# Editing a minibinder against a bacterial metallothionein

The starting design was an 89-residue minibinder modelled against a prokaryotic metallothionein from Stenotrophomonas.

Target sequence: MATCDVCGNAYRNSFTVTQGAVTGTFDSFECAIHAMAPRCAHCQCAVIGHGAERGGVVYCCEHCARHARG

Starting binder sequence: SNNLRIDVEIIREESGDDDSGGVDFTWKLTMTFPETPEEVEKMRKSGELRKMAEKMTDDVERVSKYEWDADTDIDGRTMKLIIRPKPPS

Folding the sequences together gives this model.
């Protein structure tokens, strides 16, 4: 059973996170954020908070939105 | 079973149907505690639930590098934490 030393054991032992049909087990909210966040359709980075949208597709920024389809 | 359960809903708010539209993502976390409602109420009164919500909000702020607004609602064994990104300043 691994714990996230970066978080300093900020949370209880472990917890489950469910999003729609997807469920994961985590012992760090930071790890859960990255696992559950929407992904940029161009660069695959997590989109946390603000992003861009083009044609209904989510990107991390306007730059990625423009480069995905030229 | 005996662990905290978090149900996550991420709500996309579109600015419109154009090529340069911005979107914001609101995170709604429904946290179901393994403790009884009476134990959760004690955690609320002691400030433990507030500290937990603050820490989770701090974590998302650190990861995202934005400031976020947070609202909490506690009912029985459940805490709903709704966090929204603030506009950049």
């Amino acid at each position: 059973m691994a714990t996230c030393d970066v978080c300093g054991n900020a949370y209880r032992n472990s917890f489950t996170v469910t999003q729609g049909a997807v469920t994961g087990t985590f012992d760090s909210f930071e790890c859960a954020i990255h696992a559950m966040a929407p992904r940029c359709a161009h660069c695959q980075c997590a989109v946390i908070g603000h992003g861009a949208e083009r044609g209904g597709v989510v990107y991390c920024c306007e730059h990625c939105a423009r480069h995905a389809r030229g | 079973s005996n662990n905290l359960r978090i149900d996550v809903e991420i709500i996309r708010e579109e600015s419109g149907d154009d090529d340069s539209g911005g979107v914001d993502f609101t995170w709604k976390l429904t946290m179901t505690f393994p403790e009884t409602p009476e134990e959760v109420e004690k955690m609320r009164k002691s400030g433990e639930l507030r500290k937990m919500a603050e820490k989770m909000t701090d974590d998302v702020e650190r990861v995202s590098k934005y400031e976020w607004d947070a609202d909490t609602d506690i009912d029985g064994r459940t805490m709903k934490l709704i966090i929204r990104p603030k506009p950049p300043s």

The binder's first strand paired with the target backbone at T16 and T18, while its second strand and the preceding loop paired with target G49, G51 and E53. Its second helix lay against target F29, E30, I33 and H34, and residues further along the binder gathered around target I48 to H50. All structures and binding outcomes described here were computed, not measured.

## Trial 1: W27L

W27L was assessed, and the binder was predicted to underperform the starting design. On the second strand, binder W27 had rested against target I33, M36 and A37, whereas leucine made no lasting contact. The smaller side chain probably could not reach this hydrophobic patch. The starting design remained the current lead.

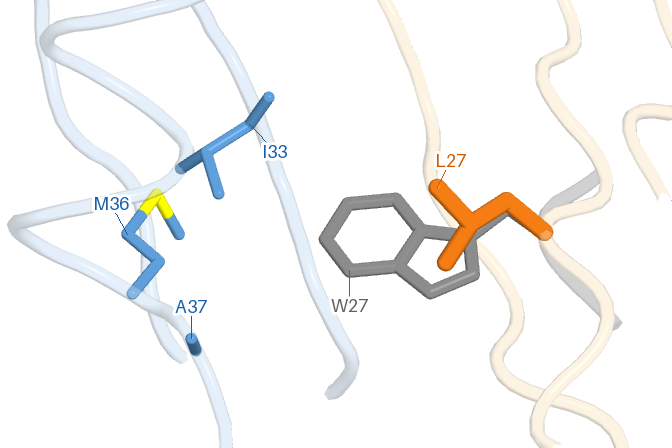
W27L beside target I33, M36 and A37, with the old side chain in gray, the new one in orange and target residues in blue. Here and below, any dashes link polar atoms that lie close in one sampled model; the discussion ignores those that don't recur across predictions.

## Trial 2: D7H

The D7H variant, built from the current lead, was predicted to bind neither more strongly nor more weakly. Binder D7, on the first strand, only grazed target T18, and histidine only grazed T18 and G20. Neither side chain appeared to contribute much, and the edit was not kept.

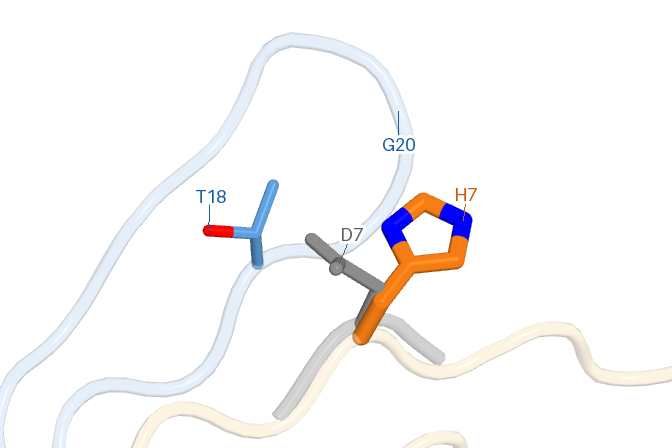
D7H near target T18 and G20.

## Trial 3: V8L

The model suggested that V8L enhanced recognition of the target. Binder V8, on the first strand, had touched target V17 and formed a backbone hydrogen bond with T18. Leucine preserved both and extended to target Q19 and M36.

Elsewhere, binder I10 gained target Q19, binder W27 lost target M36, and binder E35 lost a salt bridge to target R12. The longer hydrophobic side chain plausibly filled space that valine had left open. V8L was carried forward.

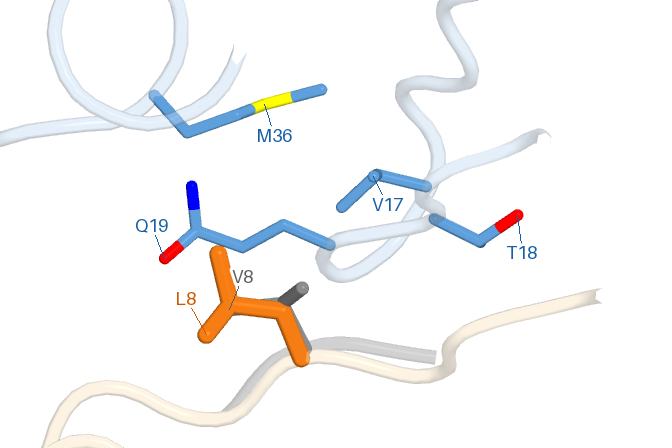
V8L among target V17, T18, Q19 and M36.

## Trial 4: W27A

Once W27A was introduced, the predicted interaction weakened greatly. In the current lead, binder W27 lay against target I33 and A37; alanine merely brushed F29 and I48. Binder L8 and I10 also lost contact with target Q19. Replacing a large ring system with a methyl group probably left a hollow that new contacts from its neighbours could not make up for. The edit was discarded.

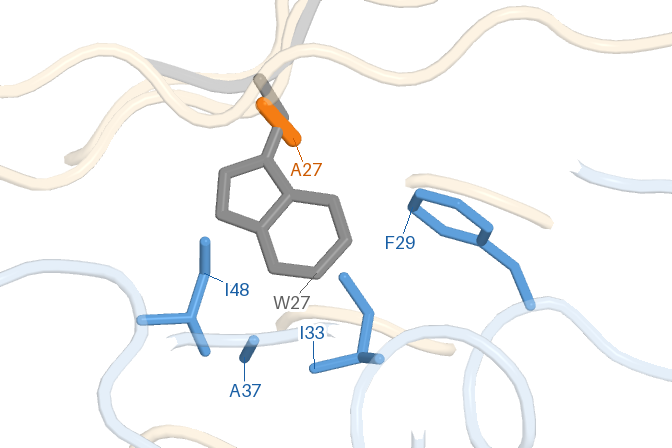
W27A with target F29, I33, A37 and I48.

## Trial 5: F25I

With F25I in the sequence, predicted affinity was lower. Binder F25, on the second strand, had contacted target P38, V47 and V58. Isoleucine kept V47 and the backbone hydrogen bond to target G49, but exchanged P38 and V58 for I48 and G49. A branched aliphatic group seemed to fit this surface less well than a broad aromatic ring, and F25 stayed.

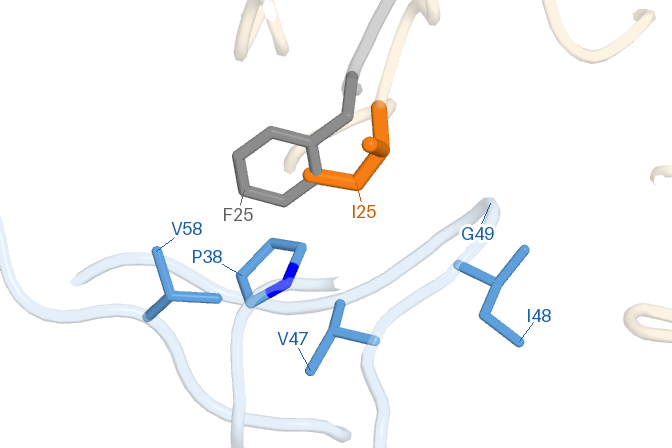
F25I with target P38, V47, I48, G49 and V58.

## Trial 6: I10T+D59T

I10T+D59T in the binder was expected to lower affinity for the target. On the first strand, binder T10 still touched target P38 but hydrogen-bonded to Q19 where isoleucine had packed against it. On the second helix, binder T59 retained the contact with target E30 and added F29. Reduced hydrophobic bulk at binder position 10 might explain the decline, but neither edit was tried alone. Both were dropped.

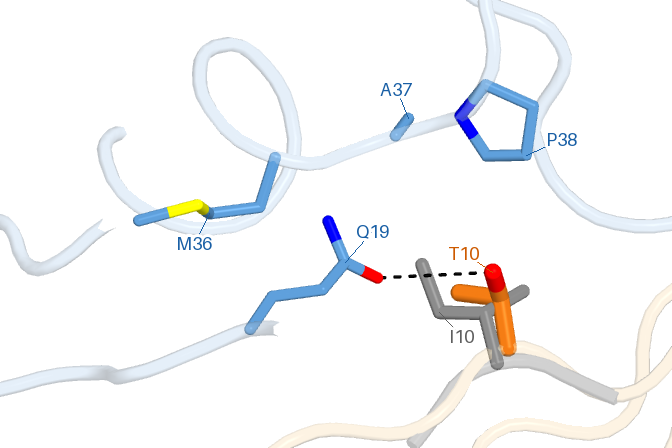
I10T beside target Q19, M36, A37 and P38.

## Trial 7: W27L

W27L was assessed again, now alongside binder L8, and was predicted to fall far short of the current lead. Tryptophan's contacts with target I33 and A37 disappeared, leucine found no stable partner, and binder L8 lost target Q19. The added reach at binder position 8 apparently could not substitute for the large ring, so W27 was retained.

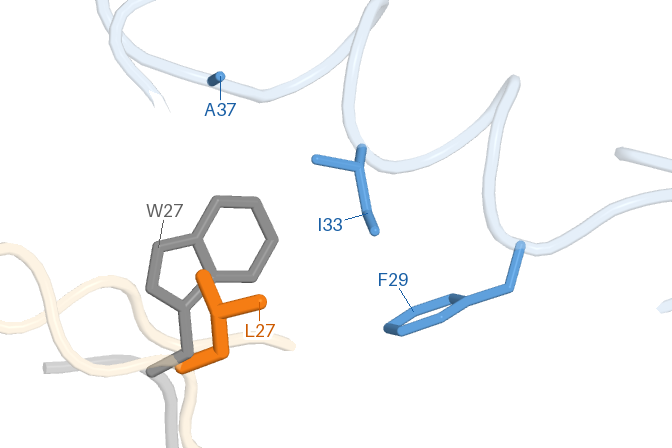
W27L near target F29, I33 and A37.

## Trial 8: F25Y+L29F

The F25Y+L29F variant was modelled as a weaker binder than the current lead. Both edits lay on the second strand. Binder Y25 gave up target P38 and V58, settled against G49 and hydrogen-bonded to E53. The phenylalanine at binder position 29 touched target F29, as leucine had.

Binder I10 also lost target Q19, and binder V23 lost target G51. This trial alone could not assign the cost to either edit, and neither was kept.

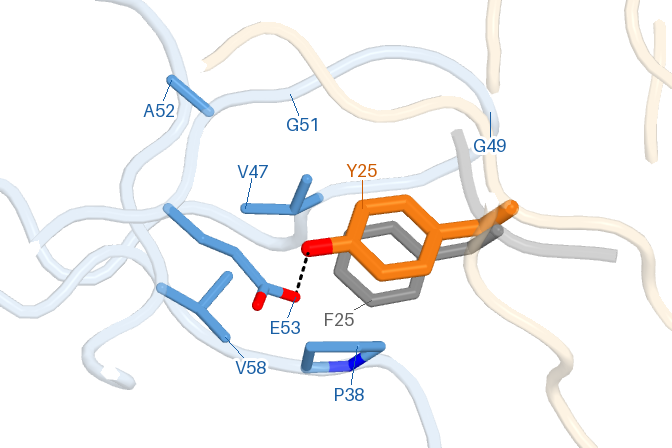
F25Y among target P38, V47, G49, E53 and V58.

## Trial 9: V60L

The model indicated that V60L improved recognition of the target. Binder V60, on the second helix, had touched only target I33, while leucine spanned both F29 and I33. Binder F25 also gained contact with target G49. Target F29 and I33 sat a helical turn apart, and the longer side chain probably buried more of the nonpolar face they shared. V60L joined V8L in the current lead.

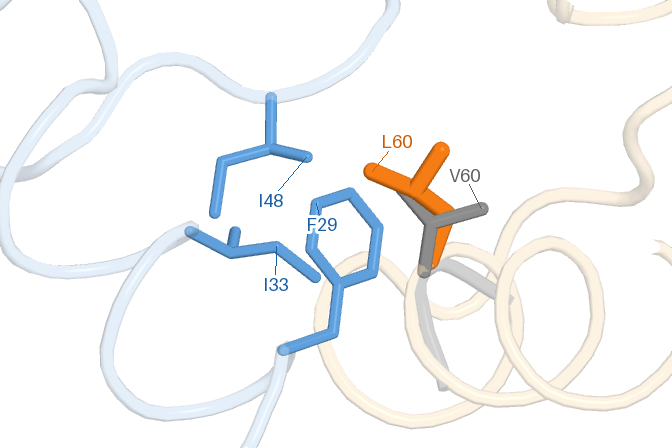
V60L with target F29, I33 and I48.

## Trial 10: M56I+P87Y

After M56I+P87Y was introduced, the computed interaction weakened. Binder I56, on the second helix, met target F29 as methionine had, and binder Y87, in a loop, leaned on target H50, which proline had only skimmed. However, binder L60 lost target F29 and binder P88 lost target H50. The edits may have disturbed their neighbours' packing, although their separate effects were unknown. The pair was set aside.

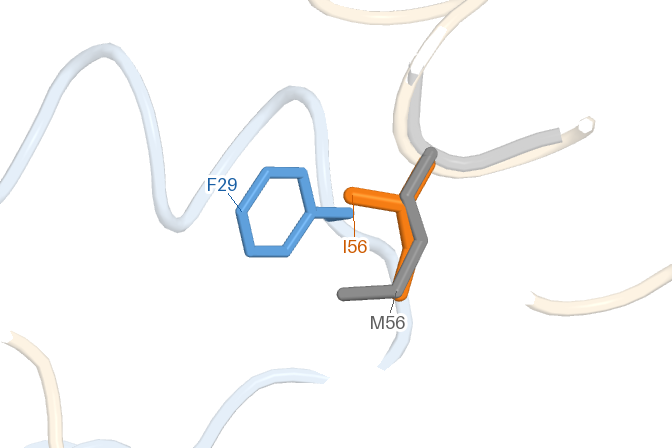
M56I next to target F29.

## Trial 11: V23I

With V23I in place, predicted affinity was essentially unchanged. At this second-strand position, both side chains lay along target G51, A52 and E53, and the backbone hydrogen bond to G51 persisted. Binder R12 stopped packing against target E53, with no evident cost. The extra carbon reached no new partner, and valine stayed.

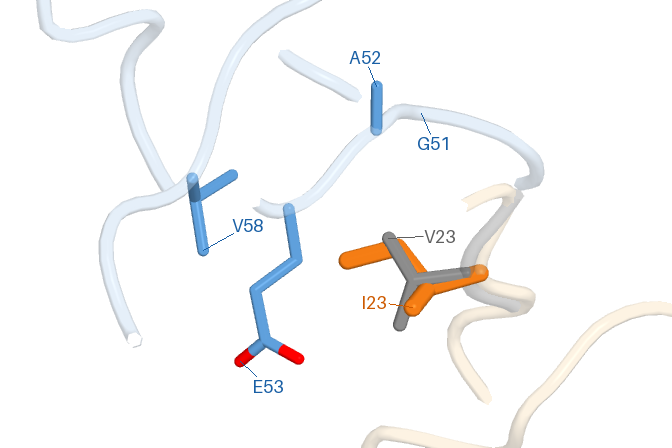
V23I beside target G51, A52, E53 and V58.

## Trial 12: D24E+R62Q

D24E+R62Q was expected to reduce affinity for the target. On the second strand, binder E24 rested against target H50 without the hydrogen bond that aspartate had made. On the second helix, binder R62 had formed a salt bridge with target E30, whereas neutral glutamine held no persistent contact. Losing the charge pair was a plausible cause, but the edits were not separated. Neither was adopted.

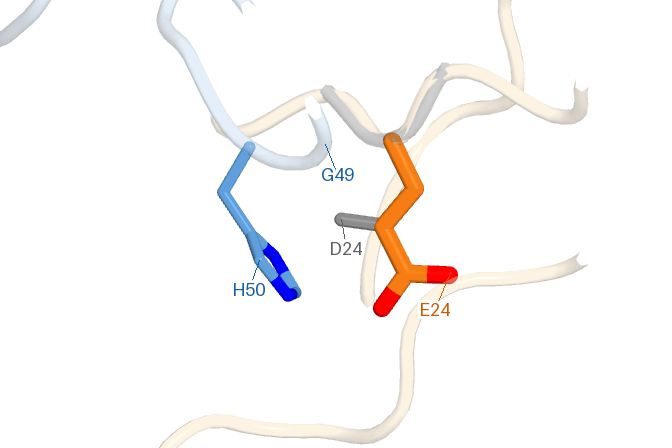
D24E near target G49 and H50.

## Trial 13: F25Q+Y66W

When F25Q+Y66W was assessed, the binder was predicted to underperform the current lead. Binder Q25 hydrogen-bonded to the backbone of target V47 and G49 and touched I48, but lost the ring's packing against P38, V47 and V58. In a loop, binder W66 failed to keep tyrosine's contact with target H50. Either loss of aromatic packing could have mattered, and both edits were dropped.

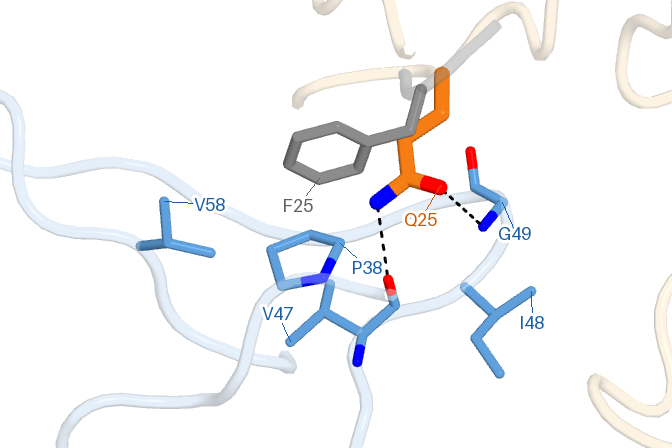
F25Q with target P38, V47, I48, G49 and V58.

## Trial 14: D24N

Built from the current lead, the D24N variant was predicted to bind about equally well. Asparagine lost the hydrogen bond to target H50 and made only glancing contact with G49 and H50. That bond therefore seemed dispensable, which pointed toward R62Q as the liability in trial 12, though a penalty from the longer glutamate remained possible. Binder D24 stayed.

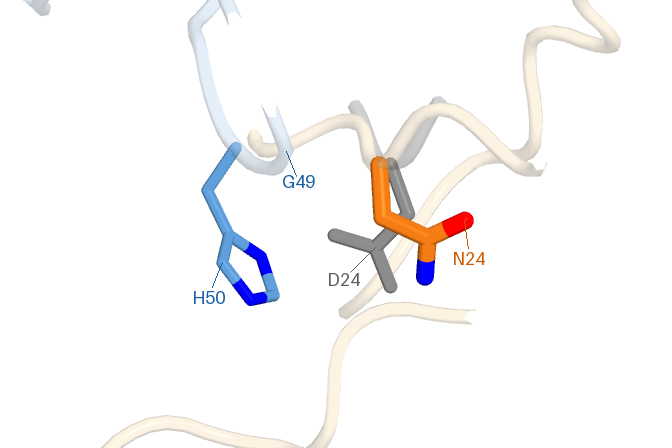
D24N beside target G49 and H50.

## Trial 15: F25Y

The model suggested that F25Y alone had little effect on recognition. Tyrosine kept target V47 and G49, traded P38 and V58 for H50 and E53, and hydrogen-bonded to E53, while binder V23 lost packing against target G51 and A52.

An aromatic ring here seemed to matter more than its exact partners. The result also cast suspicion on L29F in trial 8, although that variant lacked V60L. F25Y was not carried forward.

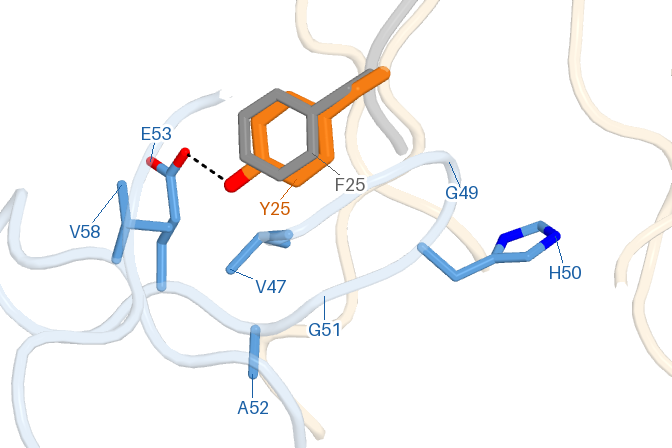
F25Y among target V47, G49, H50, E53 and V58.

## Trial 16: G21L+G22R

Once G21L+G22R was introduced, the predicted interaction strengthened. The binder's glycines, where a loop entered the second strand, had scarcely touched the target. Binder L21 nestled against target R54, E62, A65 and R66, and its backbone hydrogen-bonded to E53 and E62. Binder R22 formed a salt bridge with target E62, and the backbone of binder D19 gained a hydrogen bond to target R66.

Added packing, complementary charge and a less flexible loop may all have helped, so neither edit could take sole credit. Both entered the current lead.

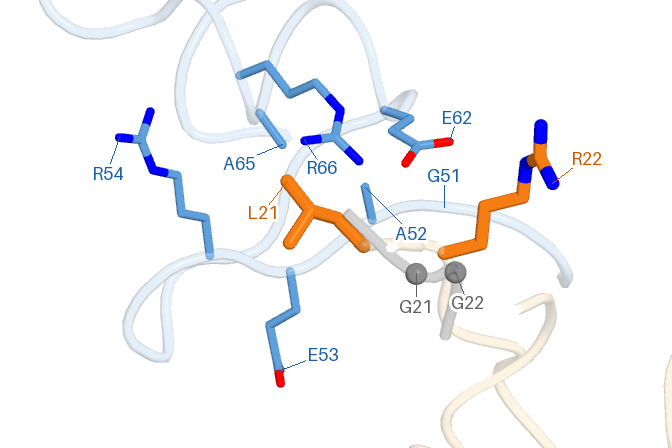
G21L+G22R with target E53, R54, E62, A65 and R66.

## Trial 17: L29N

With L29N in the sequence, computed affinity stayed about the same. Binder L29 had rested on target F29, which asparagine only brushed, and binder L21 lost target A65. Leucine's contact seemed to add little, perhaps because binder M56 and L60 also covered target F29. The current lead was unchanged.

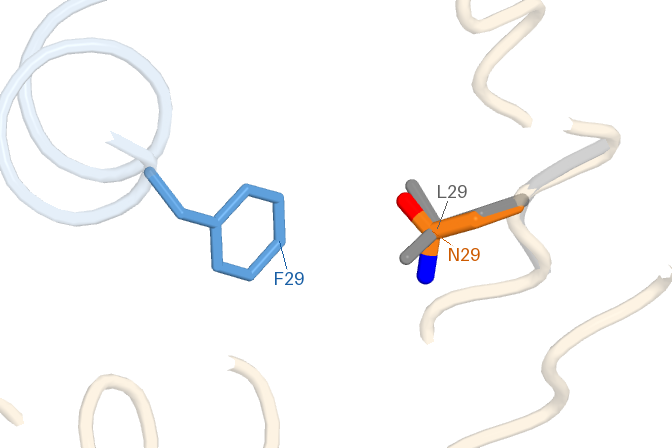
L29N in the binder near target F29.

## Trial 18: L4F+L8K

L4F+L8K was expected to lower affinity sharply. In the loop before the first strand, binder F4 still touched target F15 but lost the backbone hydrogen bond to T16. Binder K8 kept contact with target V17, T18 and M36, and hydrogen-bonded to Q19 and the backbone of M36.

Those new bonds may not have repaid the cost of placing a charge in largely nonpolar surroundings, though the frayed strand pairing could also have been responsible. Both edits were discarded.

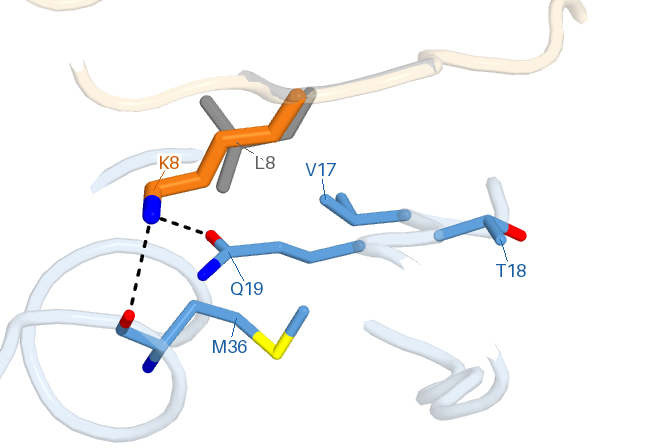
L8K among target V17, T18, Q19 and M36.

## Trial 19: M56L

M56L was assessed, and the binder was predicted to perform like the current lead. Leucine lay against target F29 just as methionine had, suggesting that either hydrophobic side chain could serve at this helix position. Binder M56 was retained.

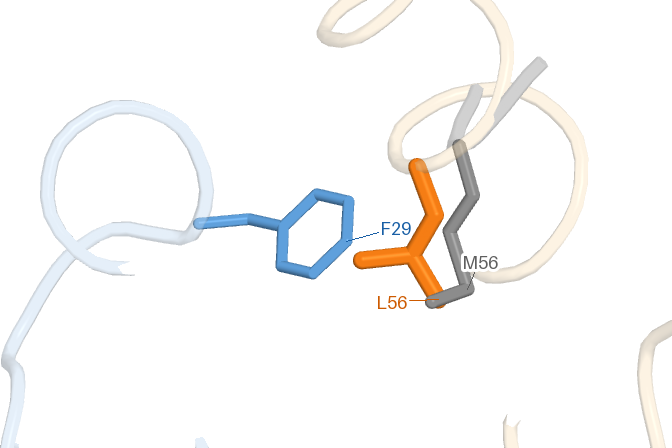
M56L next to target F29.

## The best design and what the target wanted

The best design carried V8L+G21L+G22R+V60L. It was predicted to bind far better than the starting design, and its interface was modelled with confidence.

Final binder sequence: SNNLRIDLEIIREESGDDDSLRVDFTWKLTMTFPETPEEVEKMRKSGELRKMAEKMTDDLERVSKYEWDADTDIDGRTMKLIIRPKPPS

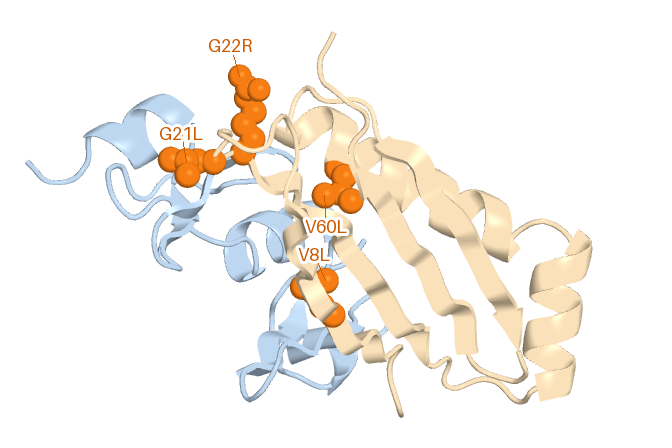
The whole final complex, with the target in pale blue, the binder in pale orange and the side chains changed from the start as orange spheres.

The predictions favored a binder that paired its strands with the target backbone at T16 to T18 and G49 to E53, with large aromatic side chains on the second strand. Binder position 27 needed tryptophan's bulk against target I33 and A37, and position 25 did best with phenylalanine or tyrosine near target V47 and G49. Leucine was preferred to valine at binder positions 8 and 60, where it reached target M36 and F29 respectively. Binder L21 and R22 together extended the interface to the target helix around E62, and the salt bridge from binder R62 to target E30 appeared worth preserving.

Binder positions 7, 23, 24, 29 and 56 each tolerated a single edit without predicted gain. The predictions argued against shrinking binder W27 or removing the ring at position 25. Less certainly, because the evidence came from paired edits, they also disfavored polar or charged side chains at binder positions 8 and 10, even when these offered new hydrogen bonds.